A binder for this site on a putative transcriptional regulator from Rhodobacterales had to cover nonpolar leucine and alanine side chains while accommodating the acidic and basic groups scattered among them. All structures and binding effects described here were computed, not measured.

Target, possibly a single domain of the protein: MQLDKFTDYALRILMTLAVRAPARVATSEIATLFGLSENHLSKVSTQLVREGFVLSERGRNGGLTLARAPERILVGAVVRTMTRKAHVVECFGTDKSCLILPSCGLRQPLAEAQEAFFATLDHYTLADVTRSRHGLGALLNPQFANT

Starting binder, a 94-residue minibinder: GEEEEEEEDMARFARRLYRDISRLARILERRGSPRYGPVARQIRALMERIERGDYSALLALFRLLRKFGFFTEDAFRRYFRDVARAVKRAARRR

## Variant 1: R16T/I27V

In the binder's first helix, Arg16 formed a salt bridge with target Glu51, and Ile27 packed against target Asp122 and His123. R16T/I27V was predicted to be tolerated, and the starting design was kept. Thr16 only grazed Glu51, but binder Arg12 took up the salt bridge, perhaps compensating. Val27 shifted to target Leu74.

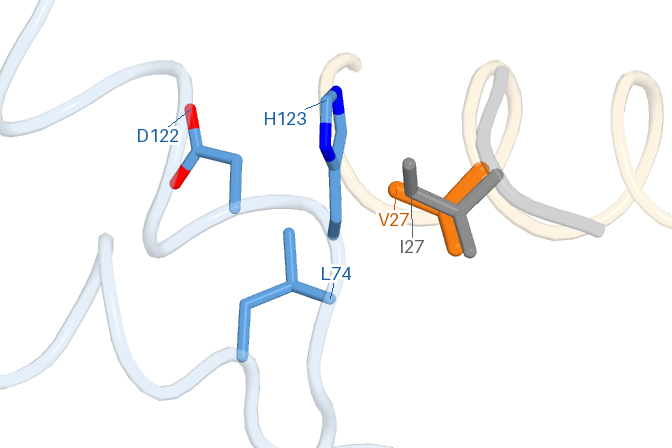
I27V near target Leu74, Asp122 and His123, with the old side chain gray, the new one orange and target residues blue. Each close-up shows one of several predicted models, with close polar atoms joined by dashes; the text goes by what most predictions agree on, which may be fewer bonds.

## Variant 2: L24M/I27L

L24M/I27L changed Leu24, which rested on target Arg72 and Leu74, along with Ile27 one turn away. Predicted affinity rose, making this the best design so far. Met24 kept the same partners, and Leu27 packed on target His123. Side chains without β-branching or with more flexibility may have fitted better, although neither mutation was isolated.

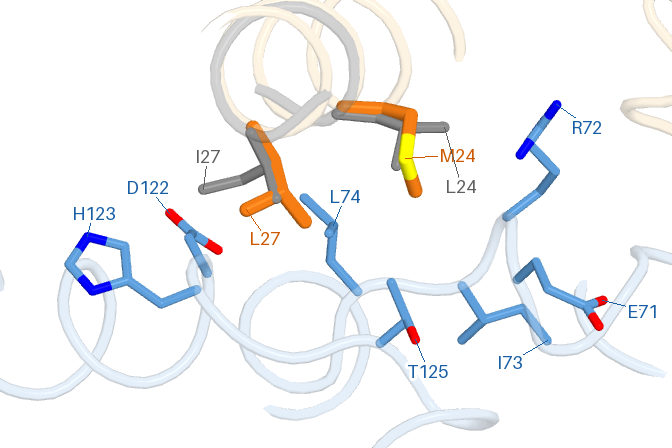
L24M/I27L near target Arg72, Leu74, Asp122 and His123.

## Variant 3: R23Y/L27N/F70L/Y79V

Binder Arg23 paired with target Asp122 and lay against Arg80 despite their like charges, while Leu27 touched His123. Loop residue Phe70 covered target Arg68 and Arg72 and made a backbone hydrogen bond to Ala69; Tyr79, in helix 4, skimmed the patch around target Leu55. R23Y/L27N/F70L/Y79V was predicted to be severely damaging. No reliable binding mode emerged, possibly because a salt bridge and aromatic packing were removed together.

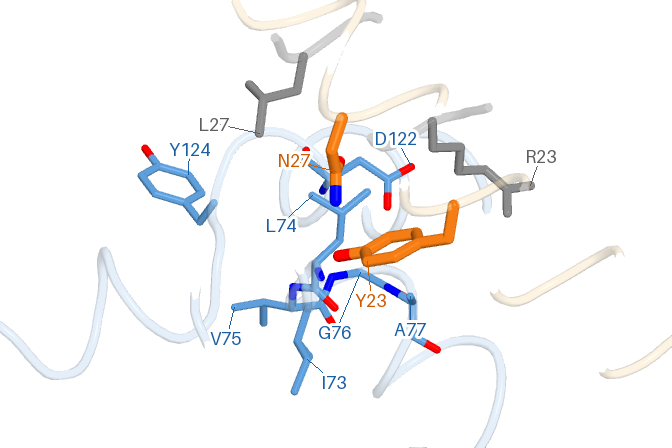
R23Y/L27N laid onto the earlier design's pose, near target Leu74, Ala77 and Asp122.

## Variant 4: R23M/M24R/F70L/R78S

R23M/M24R/F70L/R78S altered Arg23, Met24 and Phe70, plus helix 4 residue Arg78. The latter contacted target Leu55, the Ser56 backbone and Glu57, close to the like charge of target Arg24. Predicted affinity fell steeply, and the binder's placement became uncertain. An arginine at binder position 24 may have been repelled by target Arg72, among other losses.

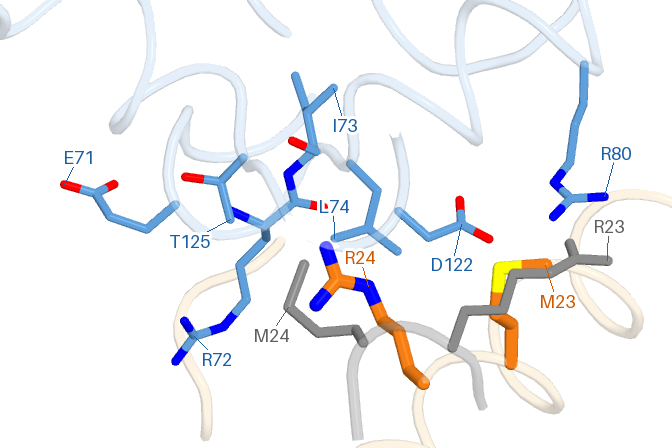
R23M/M24R laid onto the earlier design's pose, near target Arg72, Leu74, Arg80 and Asp122.

## Variant 5: R16L/D20G

Binder Arg16 and Asp20 formed salt bridges with target Glu51 and Arg68, respectively. R16L/D20G was expected to reduce affinity greatly, and gave no dependable complex. Since Arg16 had been replaceable in variant 1, D20G was the likelier cause: glycine offers no charge and tends to destabilize helices.

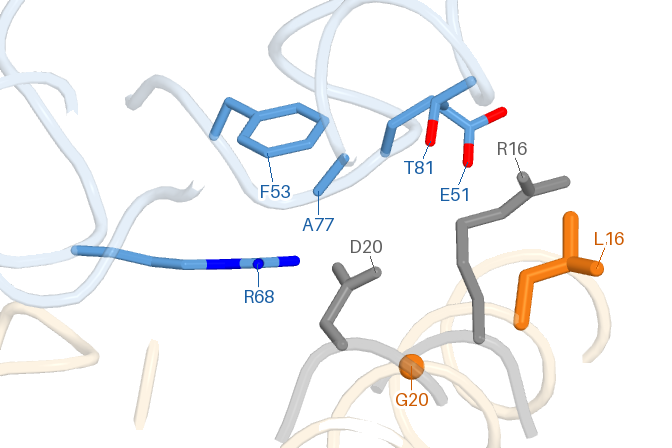
R16L/D20G laid onto the earlier design's pose, near target Glu51 and Arg68.

## Variant 6: R16T/D74E

R16T/D74E replaced Arg16, the partner of target Glu51, and lengthened helix 4 residue Asp74, which lay on target Leu55. Predicted affinity was essentially unchanged, so variant 2 was retained. Thr16 merely brushed target Thr81. Glu74 still touched Leu55 and formed a salt bridge with target Arg24, but its approach to acidic Glu57 may have offset that gain.

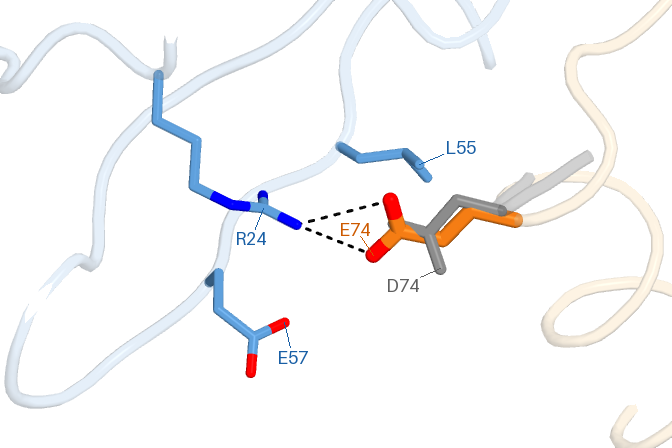
D74E near target Arg24, Leu55 and Glu57.

## Variant 7: R16T/Y79W

R16T/Y79W combined the same Arg16 mutation with enlargement of Tyr79, which lightly touched target Gly52, Val54, Leu55 and Ala67. The pair was expected to hurt binding. Thr16 made no stable contact, and Trp79 packed only on Gly52. Given the earlier tolerance of R16T, the bulkier indole probably suited this patch poorly.

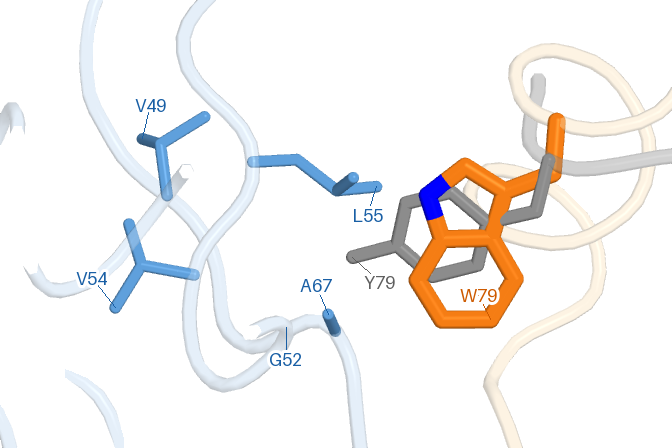
Y79W near target Gly52, Val54, Leu55 and Ala67.

## Variant 8: F70W/F71E/T72E/R78Y

Binder Phe70, Phe71 and Thr72 all packed on target Arg68, with Thr72 also hydrogen-bonded to the Ala67 backbone; Arg78 paired with target Glu57. With F70W/F71E/T72E/R78Y, predicted affinity decreased sharply. The complex could not be modelled reliably, suggesting that acidic groups near Arg68 were no substitute for the loop's close fit, though no single mutation could be blamed.

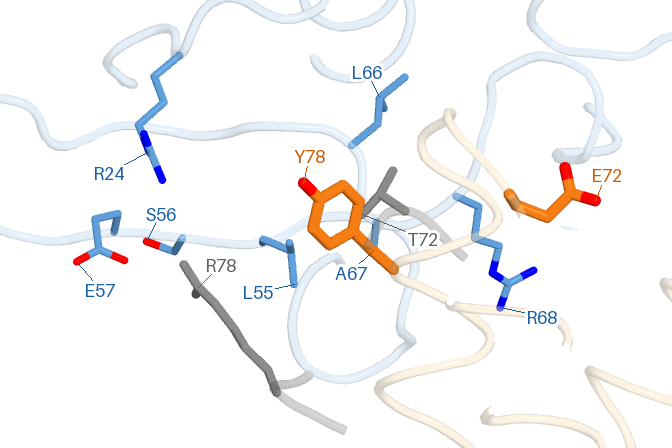
T72E/R78Y laid onto the earlier design's pose, near target Leu55, Glu57, Ala67 and Arg68.

## Variant 9: D9E/R16T

Binder Asp9 had no steady partner, whereas Arg16 bridged to target Glu51. D9E/R16T was predicted to be neutral and was not carried forward. Glu9 grazed target Arg50 and Thr16 grazed Glu51, consistent with both positions being peripheral.

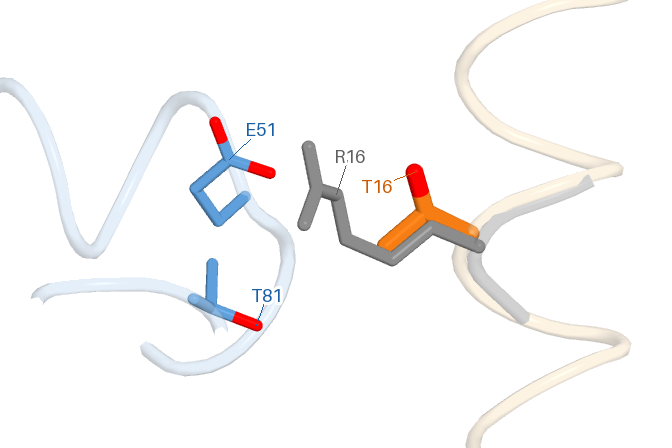
R16T near target Glu51 and Thr81.

## Variant 10: D20R/A75I

D20R/A75I reversed the charge facing target Arg68 and enlarged helix 4 residue Ala75, which sat against target Leu55 and Ala67. A large loss of affinity was predicted, with no trustworthy binding geometry. Repulsion from Arg68, crowding by isoleucine, or both could have been responsible.

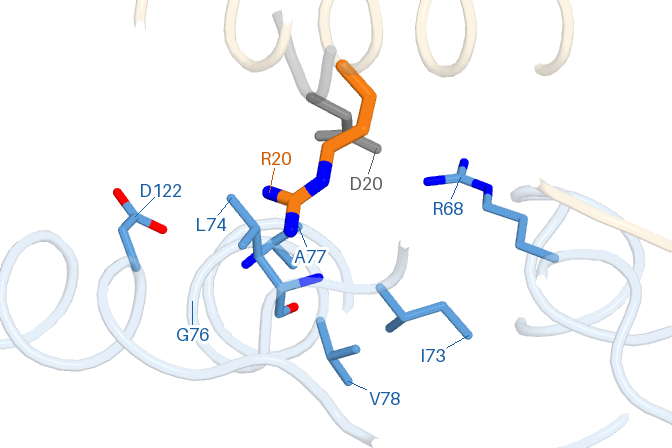
D20R laid onto the earlier design's pose, near target Arg68, Leu74 and Ala77.

## Variant 11: Y36A/D74E

Tyr36, in binder helix 2, just reached target Arg72, and Asp74 rested on target Leu55. Y36A/D74E was predicted to be highly damaging, leaving the binder without a well-defined position. D74E had been tolerated in variant 6, so removing the ring at position 36 may have disturbed the binder's own packing; its faint target contact explained little.

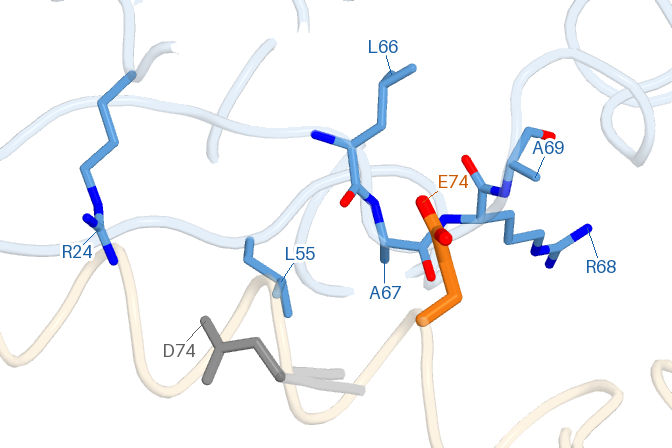
D74E laid onto the earlier design's pose, near target Arg24, Leu55 and Ala67.

## Variant 12: R23L/R30Y/R31S/F70N

R23L/R30Y/R31S/F70N replaced Phe70 on target Arg68 and Arg72, together with helix 1 arginines. Arg23 paired with target Asp122, Arg30 grazed His123, and Arg31 engaged Asp128 and the His123 backbone. Predicted affinity dropped steeply, and no convincing complex formed. Leaving this acidic region without partners plausibly contributed, as did losing the loop's ring.

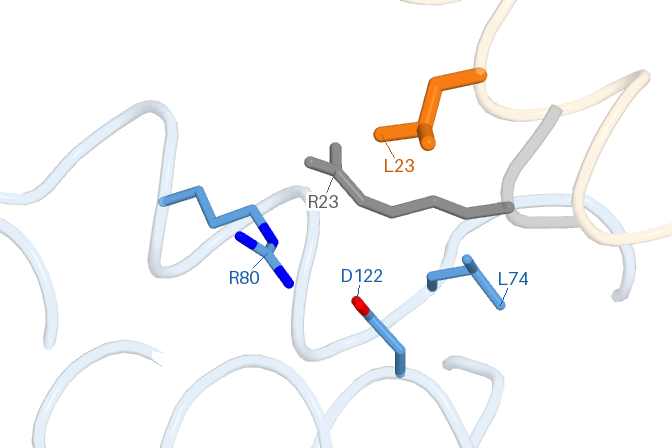
R23L laid onto the earlier design's pose, near target Leu74, Arg80 and Asp122.

## Variant 13: R23I/F71N

Binder Arg23 bridged to target Asp122, and Phe71 lay on target Arg68. R23I/F71N was expected to hurt binding badly, and its placement was unresolved. Isoleucine could not supply the charge, and asparagine probably could not replace the ring's packing.

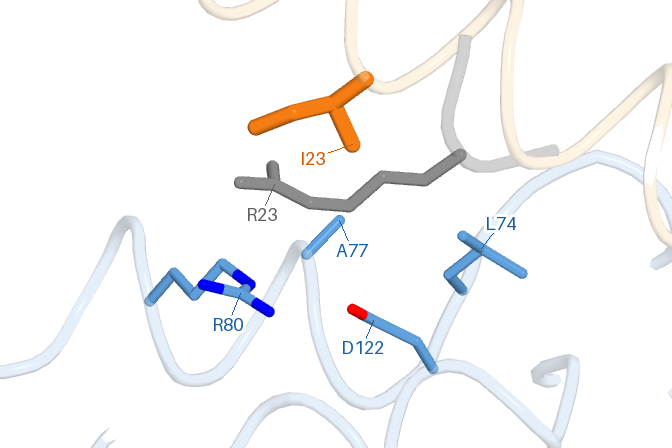
R23I laid onto the earlier design's pose, near target Leu74, Arg80 and Asp122.

## Variant 14: F70D/R78L

F70D/R78L put an acid where Phe70 covered target Arg68 and Arg72, and removed the Arg78 salt bridge to target Glu57. Predicted affinity decreased greatly, with no reliable arrangement of the chains. The target arginines may have needed a broad packing surface more than a countercharge, although R78L confounded that reading.

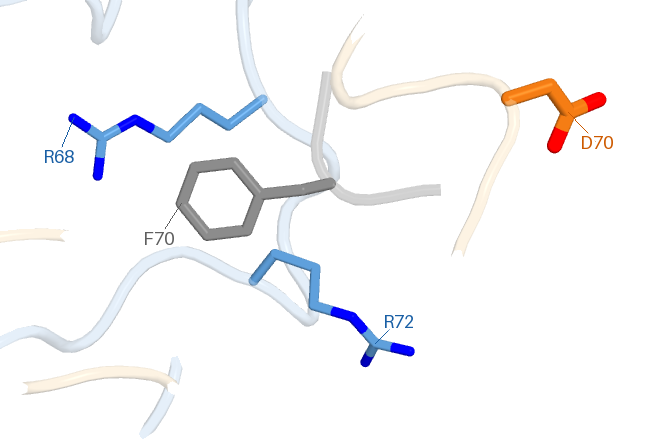
F70D laid onto the earlier design's pose, near target Arg68 and Arg72.

## Variant 15: F13M/Y36F/F70Y/R78Q

Binder Phe13 packed on target Gly52, Tyr36 grazed Arg72, Phe70 covered Arg68 and Arg72, and Arg78 contacted Leu55, Ser56 and Glu57. F13M/Y36F/F70Y/R78Q was predicted to be advantageous and became the best design so far.

Tyr70 packed on and hydrogen-bonded to target Arg68, while Phe36 still grazed Arg72. Met13 had no stable contact, Gln78 only brushed Leu55, and binder Arg16 kept its salt bridge to Glu51 but lost its packing there. The new hydrogen bond and relief of repulsion from target Arg24 may have outweighed the lost contacts, but no mutation was isolated.

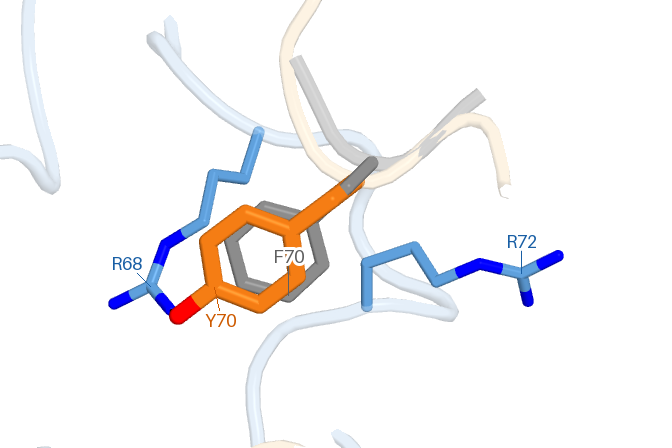
F70Y near target Arg68 and Arg72.

## Variant 16: L27V/D74E

Binder Leu27 packed on target His123, and Asp74 now only skimmed target Leu55. L27V/D74E was expected to reduce affinity substantially. Val27 moved onto target Leu74 and Asp122, Glu74 packed on Leu55 and paired with target Arg24 near Glu57, and binder Phe71 lost contact with Arg68. Both new residues had been tolerated in other backgrounds, and the contacts did not fully explain so large a decline.

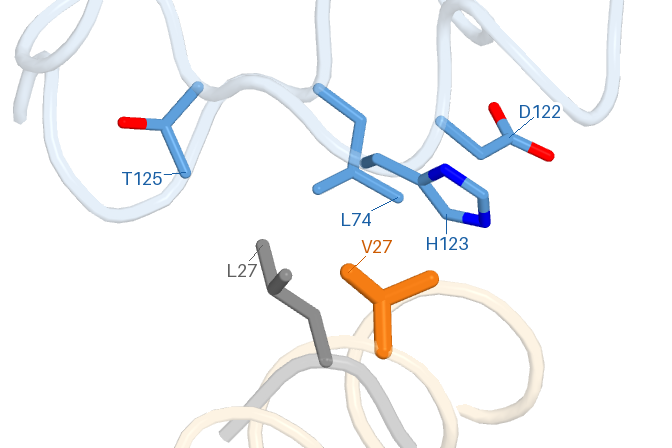
L27V near target Leu74, Asp122 and His123.

## What the target favored

Variant 15 was the best design overall. It carried F13M/L24M/I27L/Y36F/F70Y/R78Q, with a confidently modelled interface and higher predicted affinity than the start.

Final binder: GEEEEEEEDMARMARRLYRDISRMARLLERRGSPRFGPVARQIRALMERIERGDYSALLALFRLLRKFGYFTEDAFRQYFRDVARAVKRAARRR

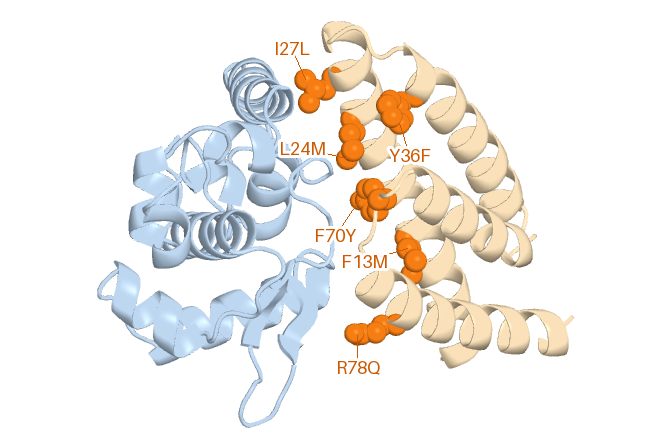
The final complex, with the target pale blue, the binder pale orange and side chains differing from the start as orange spheres.

Along binder helix 1, the predictions favored Asp20 opposite target Arg68, and Arg23 and Arg31 opposite Asp122 and Asp128. Between them, nonpolar Met24 covered target Arg72 and Leu74, and Leu27 covered His123. Binder positions 9 and 16 appeared more permissive.

In the binder's loop, the predictions favored tyrosine or phenylalanine at 70 and phenylalanine at 71 against target Arg68, with Thr72 hydrogen-bonded to the Ala67 backbone. Small Ala75 and aromatic Tyr79 covered target Leu55 and Ala67, while position 78 did not require a charge.

The predictions argued against replacing binder Asp20 or Arg23, removing the rings at 36, 70 or 71, enlarging 75 or 79, and pairing Val27 with Glu74. Because mutations were always combined, these cautions remained inferences about individual positions.